The site on this MPN domain-containing protein posed a problem of mixed chemistry: a binder had to cover aromatic and aliphatic side chains on helices and loops while accommodating the charged groups among them. The starting design was a 63-residue minibinder with a helix and four strands. All structures and binding effects described here were computed, and none was measured in a laboratory.

Target sequence: MKLRIKSSDIRKIEGHALESFPNECVGLMIGKTQKNVFETIEVVRAKNTLNSPVAFEADPQFVYDVYKDAEKRGLQLIGIYHSHPNLRAYVSARDAEFMKFWGRLVWLILGVGRDEIVERKAFMMKDGKVYEVEVEIVGS

Starting binder sequence: RKDLYKRKFPNYELIEEREKELEDGDEEVEAILRDKKTGQLYTLTYIETKNGRHVPAGFVPIR

In silico complex, binder last:
Amino acid sequence: MKLRIKSSDIRKIEGHALESFPNECVGLMIGKTQKNVFETIEVVRAKNTLNSPVAFEADPQFVYDVYKDAEKRGLQLIGIYHSHPNLRAYVSARDAEFMKFWGRLVWLILGVGRDEIVERKAFMMKDGKVYEVEVEIVGS
Amino acid sequence: RKDLYKRKFPNYELIEEREKELEDGDEEVEAILRDKKTGQLYTLTYIETKNGRHVPAGFVPIR
């Protein structure tokens, strides 16, 4: 399993995480899926409505608008990204409970400090278990 | 929809559920869930499409 994402898109995500520090950021990955590849076509920054280093919430209307626009373009929501200020990229127990509900979504998590991305990892849930997904960065 | 929470959130109790109509028969759903072990309440927010798909928006502890 791999998440394929353009370098320009990963920089957009990383910039969002840095700009949001010390709060969590959140955003949506829109694209296509085939067998073992989640191909990101567009990254959409969302506003985290919480001032929290351990949780995120996006405006449901905004999420809906993004989802509907993607469907009209023949694309899908394939993943969500969020950041963990002052922590590494890992799946918390609460993240795991949340992941169970959504089927085959990729979760890109960024550990972020004041001036740096500490690490970035992608995860999925399969059969109730979390596992790491390869992040393949390609040229834009 | 009660069966969905039993399947996907078995360690939680559904306390309350509210719906808001969107376009084309799609709905925004807000569910209040209680962790059976700790009693902690959470708001689960998501979109349910008319075709039965679910789109996440949040899972937030209530204080």

Each trial made replacements in the best design so far and was compared with it.

Trial 1 made P56M in the binder's fourth strand, where proline nestled among target I80, F98, W102 and L105. Predicted affinity was lower. The variant could not be placed reliably, so its contacts were unknown; a long, flexible chain may have suited this hydrophobic pocket less than a compact ring.

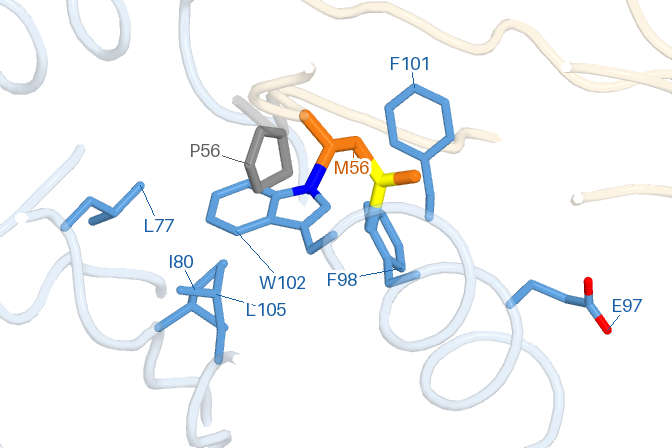
Binder P56M near target I80, F98, W102 and L105, with the old side chain gray, the new one orange and target residues blue. Each close-up shows one of several predicted models, with close polar atoms joined by dashes; the description keeps to bonds found in a majority of the models.

Trial 2, Y12H/P56V, changed the same proline and a first-strand tyrosine lying against target E97. The variant underperformed in silico. Histidine retained E97, while valine met target F98, F101 and W102 but lost I80 and L105. Poorer pocket filling was a plausible cause, though not an isolated one.

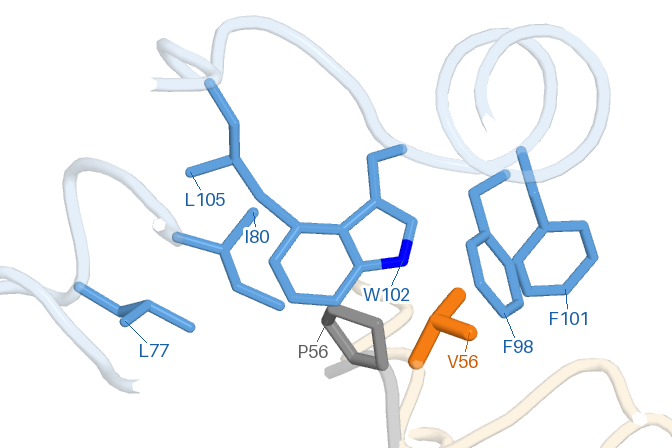
Binder P56V near target I80, F98, F101, W102 and L105.

Trial 3 made D26T/A57T. The second-strand aspartate hydrogen-bonded to target Y64 and formed a salt bridge with K68; the alanine paired backbones with target A58 and touched P60. The modelled interaction became weaker. Binder T57 additionally reached target V63, but T26 lost both polar bonds, a likely cost even though binder E23 picked up K68.

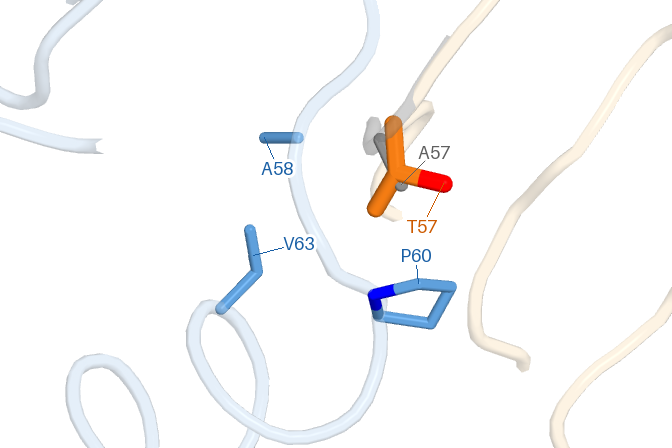
Binder A57T beside target A58, P60 and V63.

Trial 4, H54R, replaced a fourth-strand histidine resting on target F101 and W102. Predicted affinity was higher, and the replacement was kept. Arginine held both partners, while binder Y5 gained F101 and binder L44 gained W102. Its long chain and flat, cationic tip probably suited these rings.

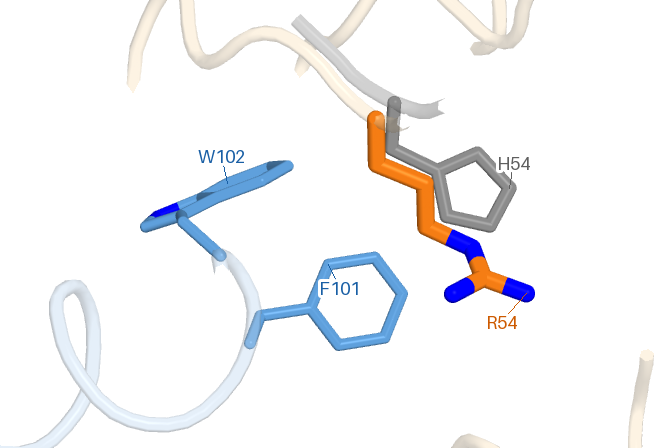
Binder H54R beside target F101 and W102.

Trial 5, Y12L/V60A, altered the tyrosine on target E97 and a fourth-strand valine against target L50 and E57. The variant scored level with the best design so far and was not adopted. Leucine made no lasting contact and alanine only grazed the target, suggesting that these positions then contributed little.

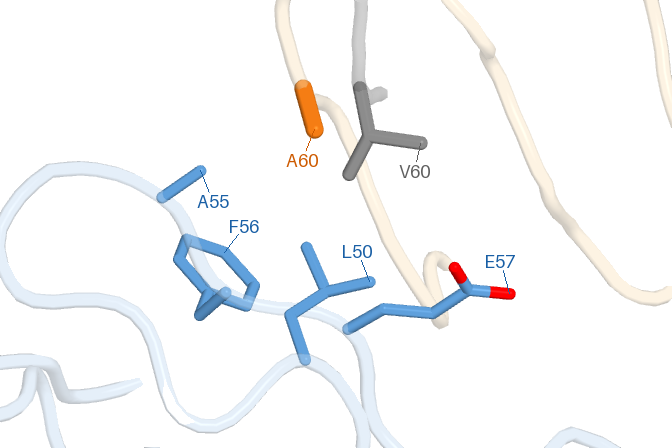
Binder V60A near target L50, A55, F56 and E57.

Trial 6 made K8F/T49M/A57V, at a helix lysine touching target F101, a third-strand threonine on target Y67, and the alanine paired with target A58. This design outperformed its parent in silico and was carried forward. All three retained their partners, and the phenylalanine added target K100, the methionine Y64 and the valine V63. Broader nonpolar coverage probably helped, though no single replacement could be credited.

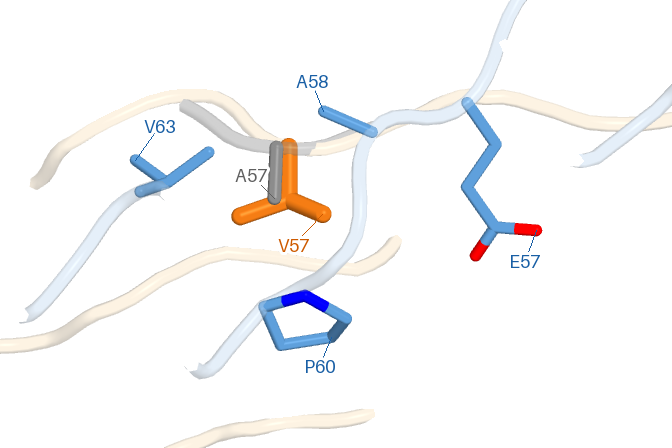
Binder A57V near target A58, P60 and V63.

Trial 7 made F9M/N11H/L22N. The loop phenylalanine lay on target F101, the nearby asparagine brushed target E97, and the first-strand leucine covered target Y64. Predicted affinity was much lower. Methionine kept F101, histidine hydrogen-bonded to E97, and the new asparagine to Y64, while binder E23 lost Y64. New hydrogen bonds apparently could not offset reduced packing against the aromatic rings.

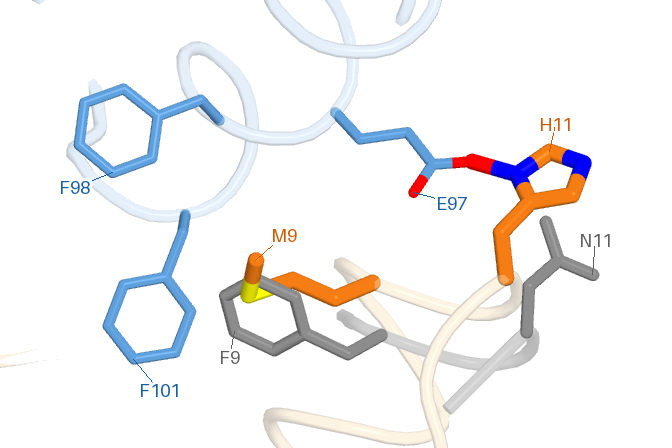
Binder F9M/N11H near target E97, F98 and F101.

Trial 8, L22I/L44I, changed strand leucines touching target Y64 and W102, respectively. The modelled interaction was essentially unchanged, and neither was kept. Binder I22 retained Y64 and I44 added target F98 and F101, but binder E23 and D24 lost polar bonds to target Y64 and K68. Gains and losses may have balanced.

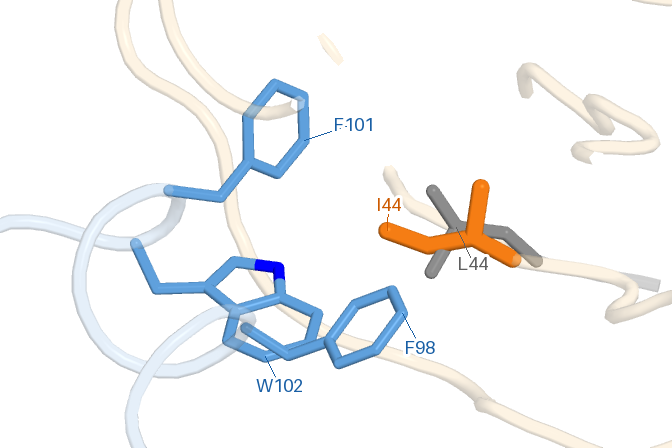
Binder L44I beside target F98, F101 and W102.

Trial 9, N11F/E23I, replaced the asparagine near target E97 and a first-strand glutamate that touched target Y64 and bonded to it through its backbone. The variant scored below the best design so far. Both positions kept their contacts. Binder D24 lost its salt bridge to target K68, but that had also happened in trials 5 and 8 without penalty, so the contacts left the result unexplained.

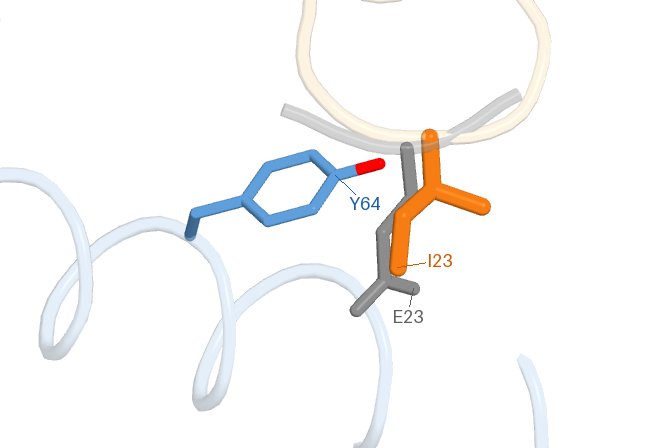
Binder E23I beside target Y64.

Trial 10 made F9Y/E28Q, at the loop phenylalanine on target F101 and a second-strand glutamate on target P60. The modelled interaction grew stronger, and both were kept. Glutamine stayed on P60, while tyrosine hydrogen-bonded to the backbone of target E97 and packed against E97, K100 and F101. Binder Y12 also gained a hydrogen bond to E97. The added hydroxyl was the likelier contributor, although it was not tested alone.

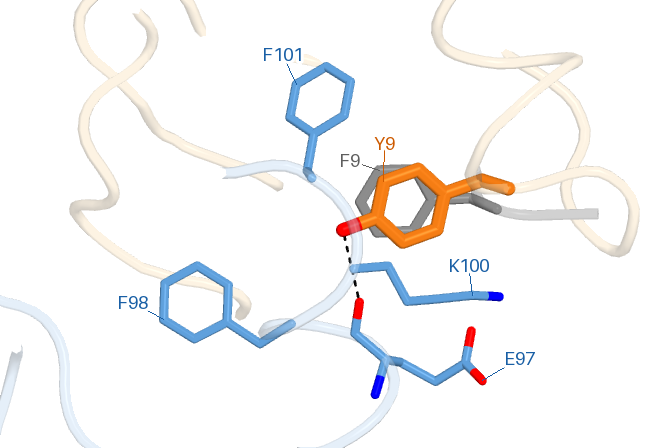
Binder F9Y near target E97, K100 and F101.

Trial 11, F59H, replaced a fourth-strand phenylalanine spanning target R94, E97 and F98. It underperformed in silico. Histidine retained only F98, and binder Y9 shifted its hydrogen bond from the E97 backbone to that of F98. The smaller, more polar ring probably covered this patch less well.

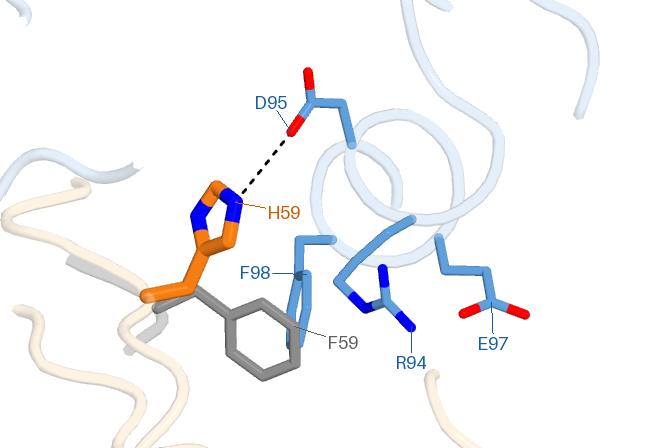
Binder F59H near target R94, E97 and F98.

Trial 12, Y46F, removed the hydroxyl from a third-strand tyrosine against target F101 and W102. Predicted affinity stayed about the same, and tyrosine was retained. Phenylalanine made the same contacts, implying that the hydroxyl was dispensable here.

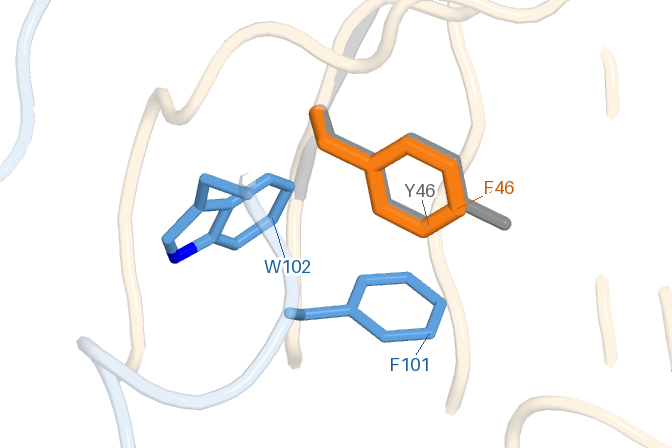
Binder Y46F beside target F101 and W102.

Trial 13, Y9F/M49T, reverted the tyrosine bonded to the target E97 backbone and the methionine bridging target Y64 and Y67. The modelled interaction weakened. Phenylalanine touched only target F101 and threonine only Y67, while binder L4 and Y5 lost F101. Either reversion could have been responsible.

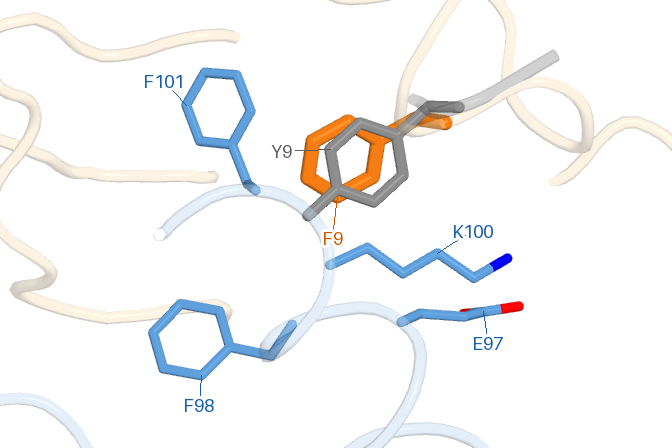
Binder Y9F near target E97, K100 and F101.

Trial 14 made L33F/M49T/V55L, changing a second-strand leucine without stable target contact, the same methionine, and a fourth-strand valine on target Y67. The variant scored about the same as its parent and was set aside. Binder F33 remained clear of the target, T49 lost target Y64, and L55 added target L77. Either the methionine mattered little or the larger leucine compensated.

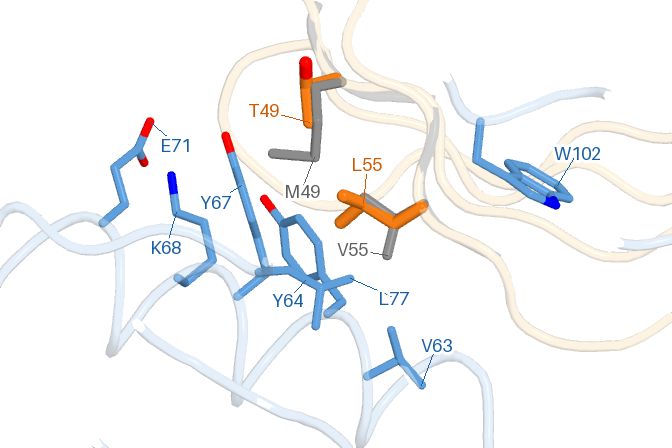
Binder V55L/M49T near target Y64, Y67 and L77.

Trial 15 made Y12L/E23D/V57D. The tyrosine hydrogen-bonded to target E97, the glutamate lay on target Y64, and the valine covered target P60 and V63. Predicted affinity was lower. Leucine lost the hydrogen bond, and binder D23 kept Y64. Binder D57 preserved the backbone pairing but lost V63 and sat near target E57, where like charges probably repelled.

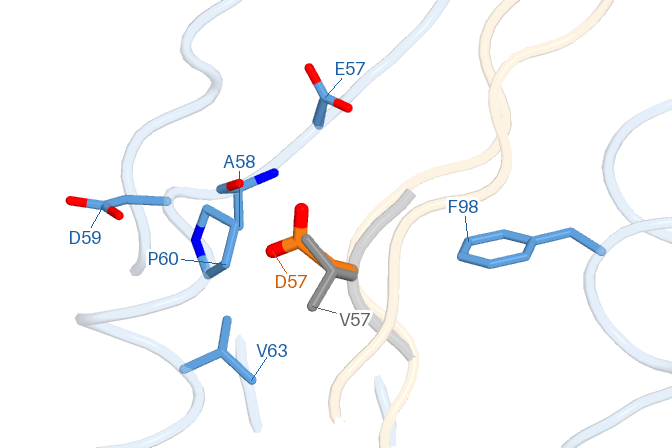
Binder V57D near target E57, A58, P60 and V63.

Trial 16, E48A/V55L, changed a third-strand glutamate with no persistent target contact and the valine on target Y67. It scored above the best design so far and succeeded it. Alanine likewise made no stable contact, while leucine spanned target V63 and Y67. Extra hydrophobic reach would fit both this result and trial 14, but an indirect effect of removing the charge remained possible.

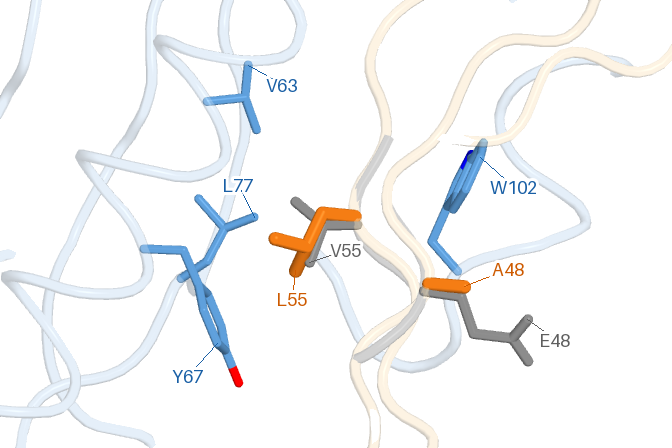
Binder V55L/E48A with target V63, Y67, L77 and W102.

Trial 17, Y9F/R54H, reverted the tyrosine bonded to the target E97 backbone and the arginine, which by then hydrogen-bonded to the target F101 backbone besides packing against F101 and W102. The variant underperformed in silico. Phenylalanine merely skimmed E97, and histidine kept only W102. Losing both backbone anchors was the probable cause, consistent with trials 4 and 10.

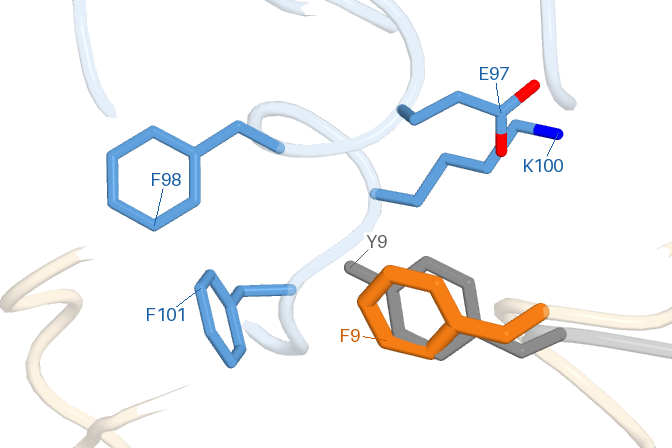
Binder Y9F near target E97, F98, K100 and F101.

Trial 18 made F8L/E23R/R54N. The helix phenylalanine touched target F101 and bonded through its backbone to K100, the glutamate lay on target Y64, and the arginine engaged target F101 and W102. The modelled interaction became far weaker. Leucine lost the K100 bond, and asparagine lost W102 and the F101 backbone bond. Binder R23 kept Y64, but binder D24 lost its salt bridge to target K68. Thinner coverage around F101 and added positive charge near K68 may both have contributed.

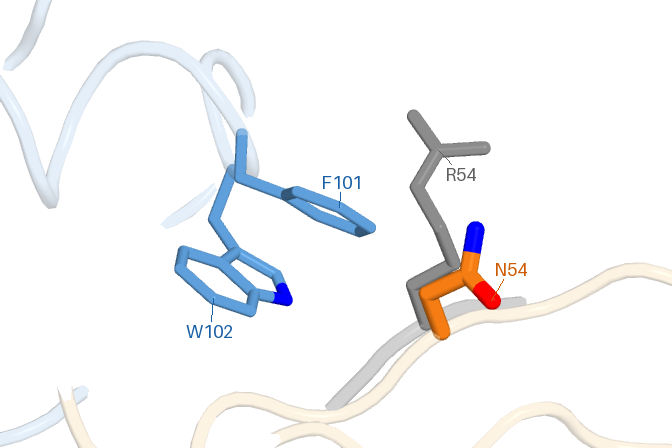
Binder R54N beside target F101 and W102.

The best design overall came from trial 16 and carried K8F/F9Y/E28Q/E48A/T49M/H54R/V55L/A57V. Its predicted affinity was much higher than that of the starting design, and its interface was modelled with confidence.

Final binder sequence: RKDLYKRFYPNYELIEEREKELEDGDEQVEAILRDKKTGQLYTLTYIAMKNGRRLPVGFVPIR

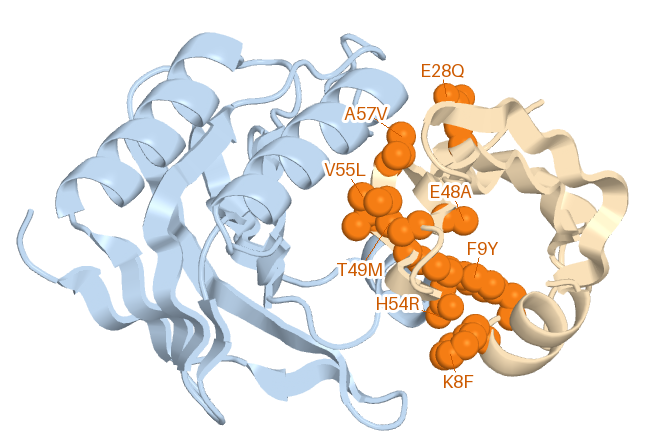
The final complex, with the target pale blue, the binder pale orange and side chains differing from the start as orange spheres.

The predictions favored broad coverage of the target's aromatic residues, supported by hydrogen bonds to its backbone. Single replacements gave the clearest evidence, favoring proline at binder position 56 in the pocket of target I80, F98, W102 and L105, arginine at 54 against F101 and W102, and phenylalanine at 59 across R94, E97 and F98. Either tyrosine or phenylalanine served at 46.

Combined replacements pointed to phenylalanine at binder position 8 and tyrosine at 9 around target E97 to F101, and to nonpolar side chains at binder 22, 49, 55 and 57 over target P60, V63, Y64 and Y67. They also favored keeping binder D26 beside target Y64 and K68. The predictions argued against methionine or valine at binder 56, shorter polar residues at 54, histidine at 59, asparagine at 22 and an acid at 57 near target E57, although several of these were tested only in combination.